# Substitutions in an antibody Fv directed at UPF0235 protein HRU87_02945

The target is the bacterial UPF0235 protein HRU87_02945.

Target sequence: MRLKVRVKPGSKSGDRVVPGAEYLDVFLREKPVDGKANEALVRILAGYFDVPRESVRIVTGASARIKTVEIEKPAEAG

Starting Fv, numbered sequentially along each chain: VH: QVQLVQSGAEVKKPGASVKVSCKAFGYTFNNQAIHWVRQAPGQGLEWVGWIFLGDSATNYAQKFQGRVTMTRDTSISTAYMELSRLRSDDTAVYYCARLSPLELAFDIWGQGTMVTVSS VL: DIQMTQSPSSVSASVGDRVTIACRASESKSIYLNWYQQRPGKAPQLLIYAASSLKSGVPSRFSGSGSGTDFTLTINSLQPEDFATYYCQQSNFDTQTFGGGTKLEIK

Predicted starting complex, target first:
């Protein structure tokens, strides 16, 4: 799955995911510095999709407010 | 693993309200949406709306705006749908369902709650 | 609002037949198209998500195809347990729309 994420860093109300038709809005506490927001984004999305962190990759927009993220579905049994 | 268990069947008169519950078992309640889908006898599936369990945000289908209210109680892992000013064409089975984020599909359904509206 | 048109509304077929059910969306939302099976008196069950991805545990005689606004569900070599109503659904993170359903009757 590939999707667009709109990151809202420095949230005082904590981490949350707000679903929408074209974007997920992700609120996170971390500031947009030194990759901290990107690390938090990966953690938050891994929790939201119930996947390992290595299944979540930022493919474009690592320094941008709007990012493209790829979520790899874990292999099904078989 | 994950189950959604709904409240029992209800019989209502026109003009009344109904509140259907949906209790989650084996489910991490707070990061997911619960959707409601209804089905009139012999008819197709109709999406009613969702509630996001983390912050109580909702989205209702336009047809139900002003008549439906969705709430949740995180302490008992339960979502609610209330439909007001009932009419005979609200007679349906009401399902709750979990939207799987990876599949964007309803992978877990409640057993359904029959709501009958008759004079 | 998205309209989902399913055809046919009903179909009769024999065990062993191949059946194709069509679903057309009035516009593409670019997320997912799903298929559900509903047996009488039961909640729907997910068969296919993302147009062609088979849900775990669903027999391989079910397949889905299509993109954009035109989608199909194919059942190869029908079995007696395939008697049910089938629904397509356009899905995104925000809204959901179902097709009108196709009732499959086994002769």
């Amino acid at each position: 799955m590939r999707l667009k994420v709109r990151v809202k860093p420095g949230s005082k109300s904590g981490d949350r995911v707000v679903p929408g038709a074209e974007y997920l809005d992700v609120f996170l506490r971390e500031k947009p510095v030194d990759g901290k927001a990107n690390e938090a984004l990966v953690r938050i999305l891994a929790g939201y999709f119930d996947v390992p962190r290595e299944s979540v990759r930022i493919v474009t927009g690592a320094s941008a407010r709007i990012k493209t993220v790829e979520i790899e579905k874990p292999a099904e049994a078989g | 693993q994950v189950q959604l268990v709904q409240s029992g069947a209800e019989v209502k008169k026109p003009g009344a309200s109904v509140k259907v519950s949906c209790k989650a078992f084996g489910y991490t309640f707070n990061n997911q949406a619960i959707h409601w889908v209804r089905q009139a006898p012999g008819q197709g599936l109709e999406w009613v709306g969702w509630i996001f369990l983390g912050d109580s945000a909702t989205n209702y289908a336009q047809k139900f705006q002003g008549r439906v209210t969705m709430t949740r109680d995180t302490s008992i892992s339960t979502a609610y749908m209330e439909l007001s000013r009932l009419r005979s064409d609200d007679t349906a089975v009401y399902y709750c369902a979990r939207l799987s984020p990876l599949e964007l599909a309803f992978d877990i359904w409640g057993q359904g709650t029959m709501v009958t509206v008759s004079s | 609002d998205i309209q989902m048109t399913q055809s046919p509304s009903s179909v009769s077929a024999s065990v062993g037949d191949r059946v194709t059910i069509a679903c057309r969306a009035s516009e593409s939302k670019s997320i997912y198209l799903n298929w559900y099976q509903q047996r009488p008196g039961k909640a729907p069950q997910l068969l296919i998500y993302a147009a062609s991805s088979l849900k775990s545990g669903v027999p391989s005689r079910f397949s889905g195809s299509g993109s954009g606004t035109d989608f199909t569900l194919t059942i190869n070599s029908l079995q007696p347990e395939d008697f049910a109503t089938y629904y397509c659904q356009q899905s995104n993170f925000d809204t959901q729309t179902f097709g009108g359903g196709t009732k499959l009757e086994i002769k």

All structures here are predicted, and the outcomes are computed from them rather than measured.

## Round 1

The substitutions H:L102V, L:Y49H and L:F93N have a strongly negative predicted effect (H: and L: mark the heavy and light chains; target residues are unprefixed). In the starting design, H:L102 of CDR-H3 lies against F49, I71 and K73, and framework residue L:Y49 hydrogen-bonds to K73. L:F93 of CDR-L3 meets a largely hydrophobic patch of M1, L3, P19, L24, Y48 and F49. The variant cannot be placed reliably, so the cause is unresolved and the start remains the baseline.

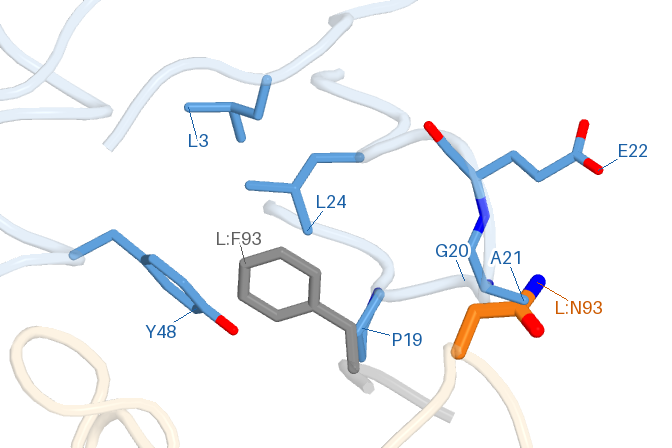
L:F93N laid onto the earlier pose near L3, P19, L24 and Y48, with the old side chain gray, the new orange and target residues blue. These views use one predicted model apiece and draw its polar contacts as dashes; the description keeps to bonds found in a majority of the models.

## Round 2

With H:L102P, H:L104I and L:N92Q, the design underperforms greatly in silico. The original residues touch the F49 patch, M1 and A21 respectively, but no dependable pose emerges for their replacements. Proline may distort CDR-H3, although its effect is not isolated.

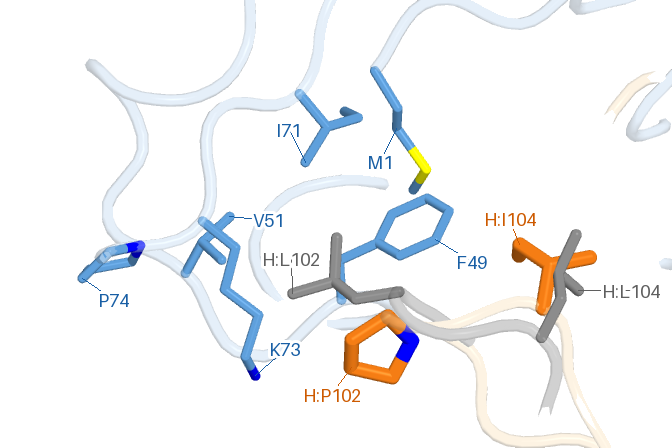
H:L102P and H:L104I beside M1, F49, I71 and K73.

## Round 3

H:D55Y, in CDR-H2, outperforms the baseline in silico and is carried forward. Aspartate forms a salt bridge with R16, whereas tyrosine rests against that arginine and hydrogen-bonds to the V17 backbone. H:F52 also gains contact with Y48. Tyrosine plausibly suits this target strand because it offers both a broad packing face and a far-reaching hydroxyl.

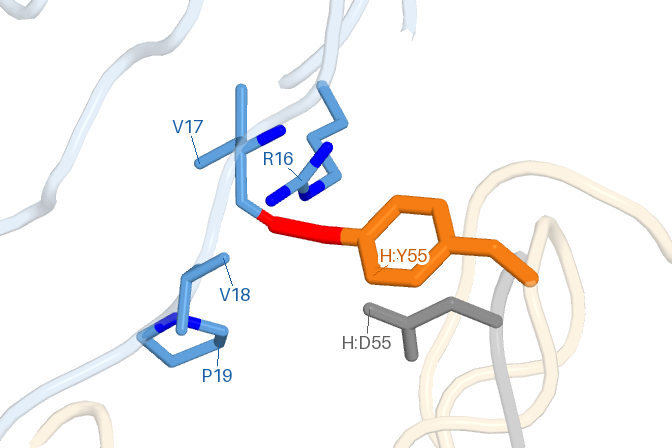
H:D55Y with R16, V17, V18 and P19.

## Round 4

The predicted effect of H:Q32R with H:F52I is positive, and both join the baseline. In CDR-H1, arginine grazes Y48, F49 and D50, where glutamine has no stable contact. In CDR-H2, isoleucine trades phenylalanine's contact with Y48 for one with P19. Meanwhile, H:L102 shifts from I71 to V51, and H:E103 loses its salt bridge to K73, which therefore seems dispensable. Neither substitution can be credited alone.

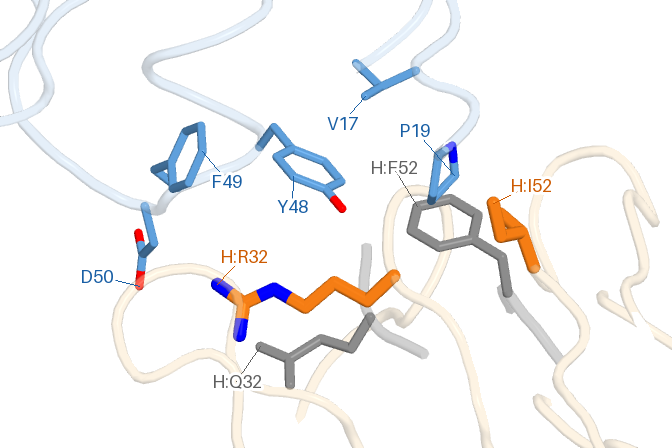
H:F52I and H:Q32R near P19, Y48, F49 and D50.

## Round 5

On its own, H:W50I in CDR-H2 underperforms in silico. Tryptophan sits against P19, while isoleucine makes no lasting contact, and H:L102 also loses V51. Aromatic rings stack well on proline, and the smaller side chain probably cannot reach this one.

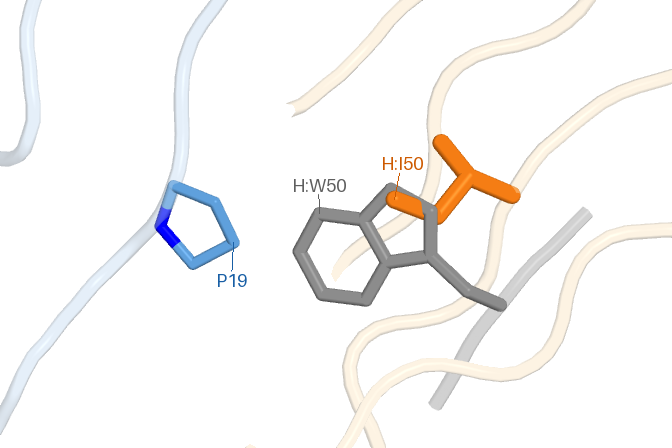
H:W50I next to P19.

## Round 6

Combining L:Y32E, L:F93E and L:D94E gives a large negative predicted effect. In the baseline, L:Y32 of CDR-L1 touches M1, L:F93 covers the hydrophobic patch, and L:D94 meets G20 and A21. The variant's placement is uncertain, but bringing carboxylates against nonpolar surface is likely to be costly.

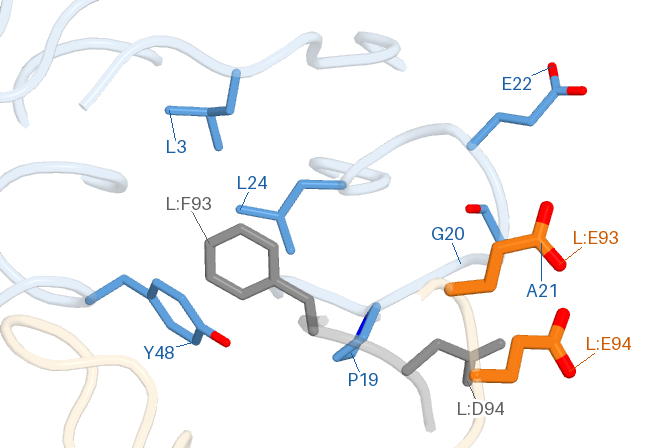
L:F93E and L:D94E laid onto the earlier pose near P19, G20, A21 and L24.

## Round 7

A variant carrying H:Y55W, H:P101M and L:Y32V underperforms by a wide margin in silico. Tryptophan keeps R16 but gives up tyrosine's contact with V18 and its hydrogen bond to V17. Valine loses M1, while methionine retains proline's partners, Y48 and F49. New contacts from H:L102 to I71 and L:N92 to A21 apparently fail to offset the losses, and removing proline may also loosen CDR-H3.

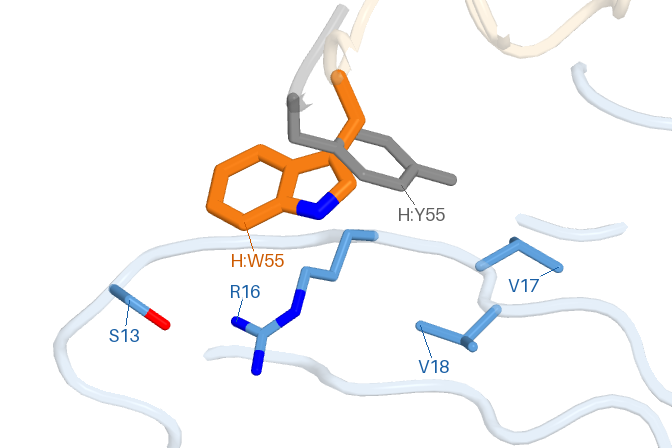
H:Y55W with S13, R16, V17 and V18.

## Round 8

For H:R32L, H:Y55N and L:F93Y, the predicted effect is strongly negative. They remove the arginine near Y48 and the ring against R16, and add a hydroxyl at the hydrophobic patch. Without a trustworthy pose, the contacts cannot show which matters most.

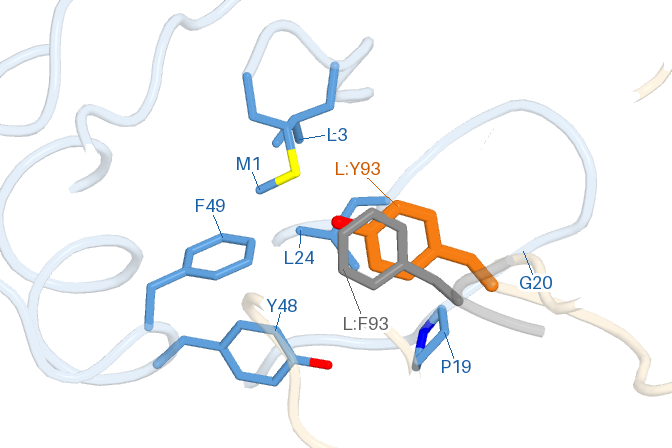
L:F93Y among M1, L3, L24, Y48 and F49.

## Round 9

Together, H:R32Q, H:I52Y and L:D94V underperform in silico. Glutamine loses arginine's light contacts, tyrosine meets Y48 in place of P19, and valine touches P19 and G20 instead of G20 and A21. The heavy chain largely resumes its arrangement before round 4, including the H:E103 salt bridge to K73. This reversal may explain the decline, though valine could contribute.

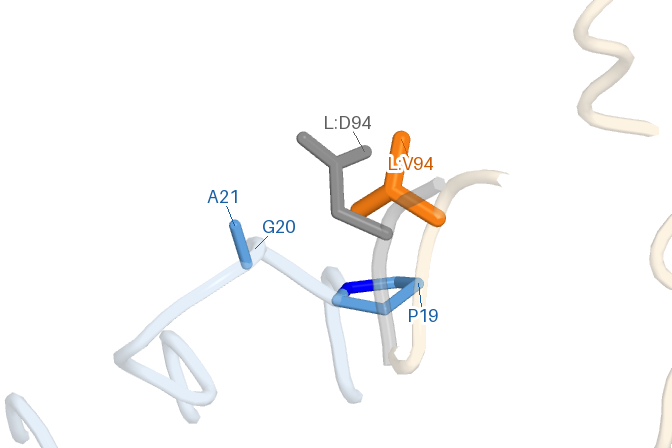
L:D94V beside P19, G20 and A21.

## Round 10

Pairing H:R32N with L:F93L has a sharply negative predicted effect. Asparagine only brushes Y48, and leucine retains just L24 from phenylalanine's patch. H:N31 gains Y48, while H:L102 loses V51. Both substituted sites make less contact, so the pair does not reveal which is responsible.

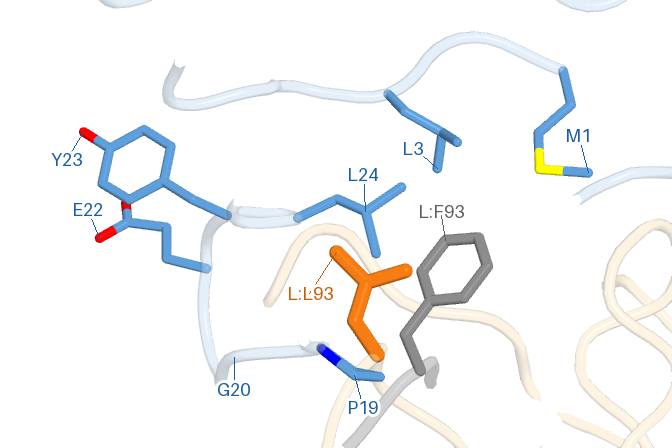
L:F93L near M1, L3, Y23 and L24.

## Round 11

The predicted effect of H:L102M is neutral, and leucine stays in the baseline. Methionine keeps F49 and exchanges V51 for I71 and K73, suggesting that this site accepts a flexible hydrophobic side chain of similar size.

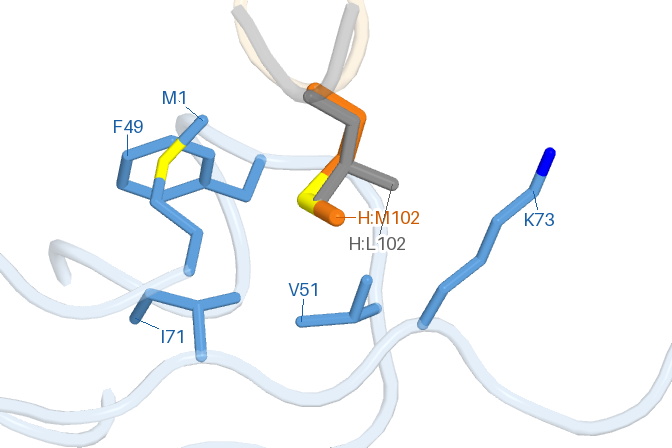
H:L102M with F49, V51, I71 and K73.

## Round 12

At the same position, H:L102W underperforms in silico. Tryptophan keeps F49 and V51 and also reaches M1, I71, E72 and K73. However, H:P101 loses Y48, L:Y32 loses M1, and L:Y49 loses its hydrogen bond to K73. The bulky ring seems to win contacts at its neighbors' expense.

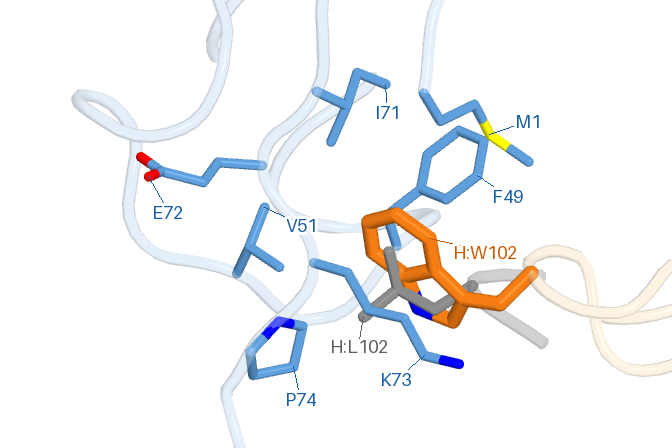
H:L102W among M1, F49, V51, I71 and K73.

## Round 13

Introducing H:Y55N, L:Y32N and L:D94V has a negative predicted effect. H:N55 touches R16 but loses V18 and the V17 hydrogen bond, L:N32 leaves M1, and L:V94 exchanges A21 for P19. L:F93 also parts from M1 and L3. The asparagines are probably too short to replace the tyrosines, although no substitution is isolated.

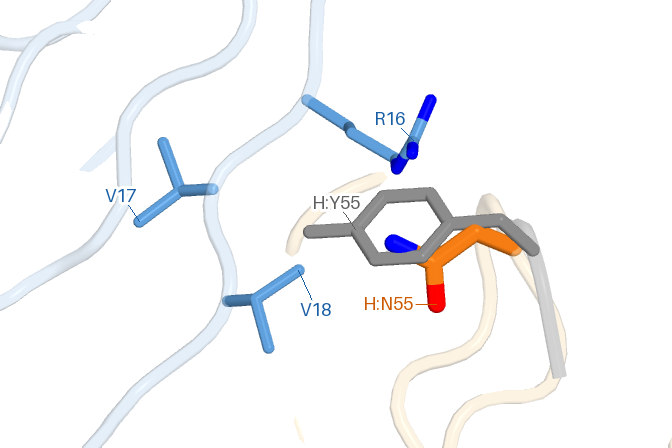
H:Y55N beside R16, V17 and V18.

## Round 14

The design with H:Y55E and H:L102Y underperforms in silico. Glutamate restores a salt bridge to R16 but lacks the V17 hydrogen bond. H:Y102 leaves F49 and V51 for M1 and the stretch from I71 to P74, bonding to the K73 backbone. As in round 12, L:Y49 loses its bond to K73, consistent with crowding by an aromatic ring.

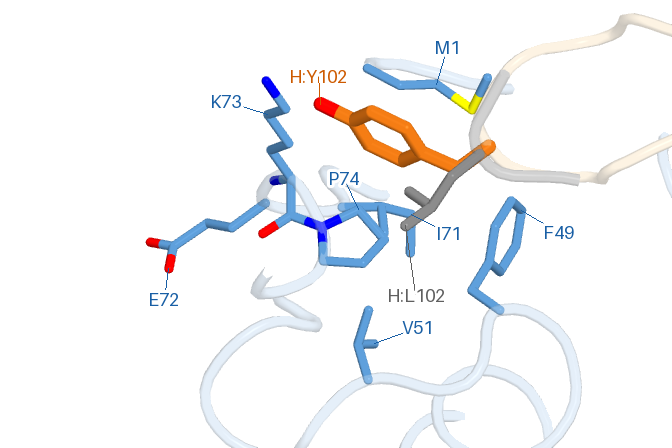
H:L102Y near M1, F49, I71, K73 and P74.

## Round 15

With H:A57V, H:S100V and L:F93L, the variant outperforms the baseline in silico and replaces it. H:V57 in CDR-H2 makes a new, glancing contact with V18, while neither serine nor valine at H:100 in CDR-H3 steadily touches the target. L:L93 trades the hydrophobic patch for Y23, and L:D94 gains a hydrogen bond to the A21 backbone.

Because L:F93L also appears in round 10, its value seems to depend on context. Retaining H:R32 may matter, or the valines may help shape their loops.

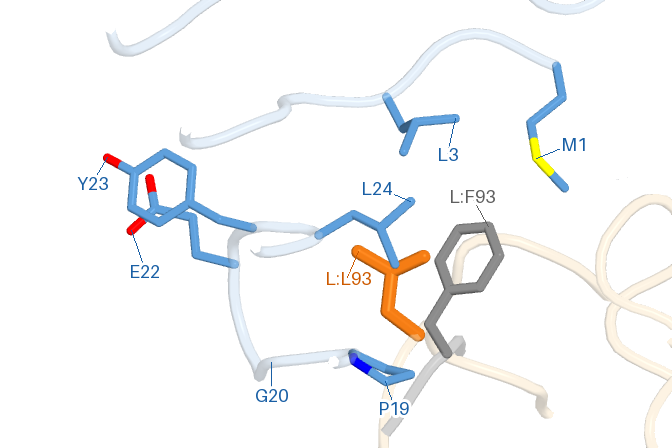
L:F93L with P19, G20, Y23 and L24.

## Round 16

The predicted effect of H:L53I, L:D94L and L:Q96S is negative. Neither H:53 nor L:96 engages the target steadily, before or after. L:L94 still meets G20 and A21 but lacks aspartate's backbone hydrogen bond. That loss may outweigh the heavy chain's added packing against M1, V17 and P19.

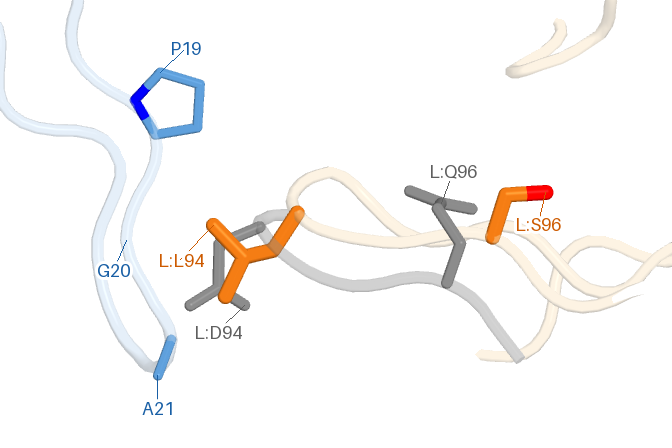
L:D94L and L:Q96S with P19, G20 and A21.

## Round 17

H:A33P, H:G54I and H:E103D, one in each heavy-chain CDR, jointly underperform in silico. None of the original residues holds a stable target contact. Proline now skims Y48, isoleucine finds no partner, aspartate forms a salt bridge with K73, and H:I52 regains P19. These gains do not explain the decline; strain in the loop backbones is one possibility.

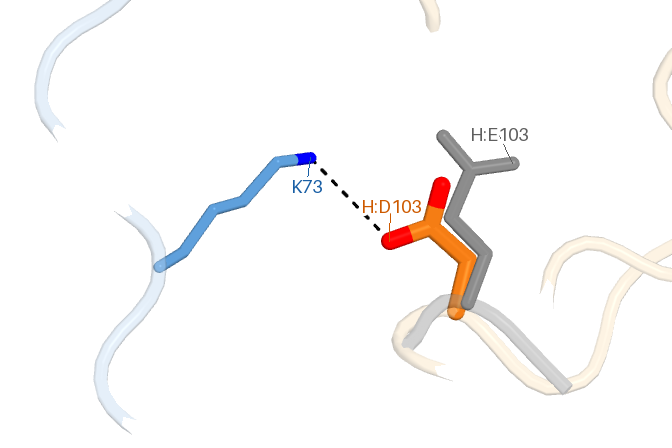
H:E103D next to K73.

## Round 18

The combination of L:Y32H, L:L93I and L:D94M has a strongly negative predicted effect. Histidine scarcely reaches M1, and isoleucine leaves Y23 for L3, P19 and L24. Methionine adds P19 but forfeits the A21 hydrogen bond. Elsewhere, H:I52 gains P19 and H:L102 loses F49. The added nonpolar contacts apparently cannot replace those weakened or lost.

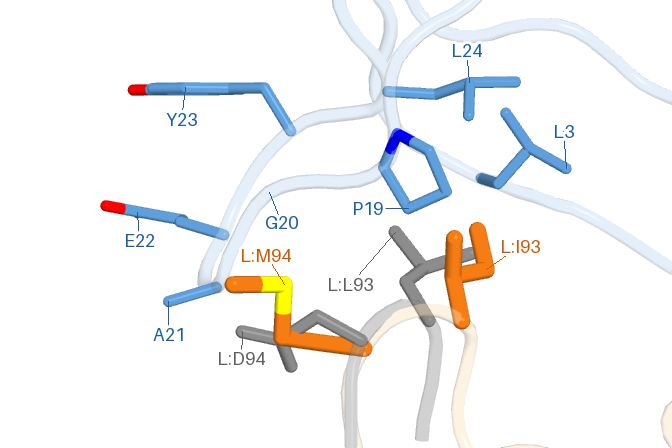
L:D94M and L:L93I near L3, P19, A21, Y23 and L24.

## The resulting design and what the predictions favor

The best design comes from round 15 and carries H:Q32R, H:F52I, H:D55Y, H:A57V, H:S100V and L:F93L. It far outperforms the start in silico, and its interface is predicted with moderate confidence.

Final Fv: VH: QVQLVQSGAEVKKPGASVKVSCKAFGYTFNNRAIHWVRQAPGQGLEWVGWIILGYSVTNYAQKFQGRVTMTRDTSISTAYMELSRLRSDDTAVYYCARLVPLELAFDIWGQGTMVTVSS VL: DIQMTQSPSSVSASVGDRVTIACRASESKSIYLNWYQQRPGKAPQLLIYAASSLKSGVPSRFSGSGSGTDFTLTINSLQPEDFATYYCQQSNLDTQTFGGGTKLEIK

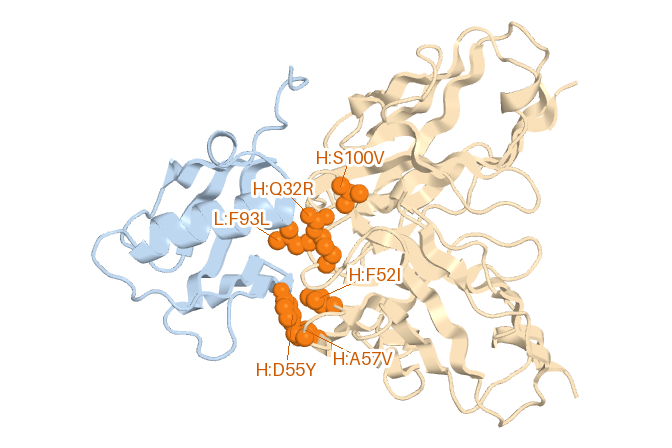
The final complex, with the target pale blue, the binder pale orange and side chains that differ from the start as orange spheres.

Along the target strand from R16 to P19, the predictions favor tyrosine at H:55, which lies against R16 and bonds to the V17 backbone, and tryptophan at H:50 against P19. Single substitutions support both preferences.

At the target helix, they favor a medium-sized hydrophobic residue at H:102, either leucine or methionine, against F49. Beside it, H:P101 covers Y48 and F49, while H:R32 hydrogen-bonds to the G47 and Y48 backbone in the final model. H:L104 and L:Y32 provide nonpolar surface for M1, and L:Y49 and L:D94 supply hydrogen bonds to K73 and the A21 backbone respectively. L:93 accommodates phenylalanine or, in a suitable context, leucine. Apart from H:102, these preferences rest on combined substitutions and are less certain.

The predictions disfavor aromatic bulk at H:102 and isoleucine at H:50. More tentatively, they disfavor smaller residues at L:32, polar ones at L:93 and nonpolar ones at L:94. Overall, they favor well-fitted packing and hydrogen bonds to the target backbone over extra bulk or salt bridges to R16 and K73.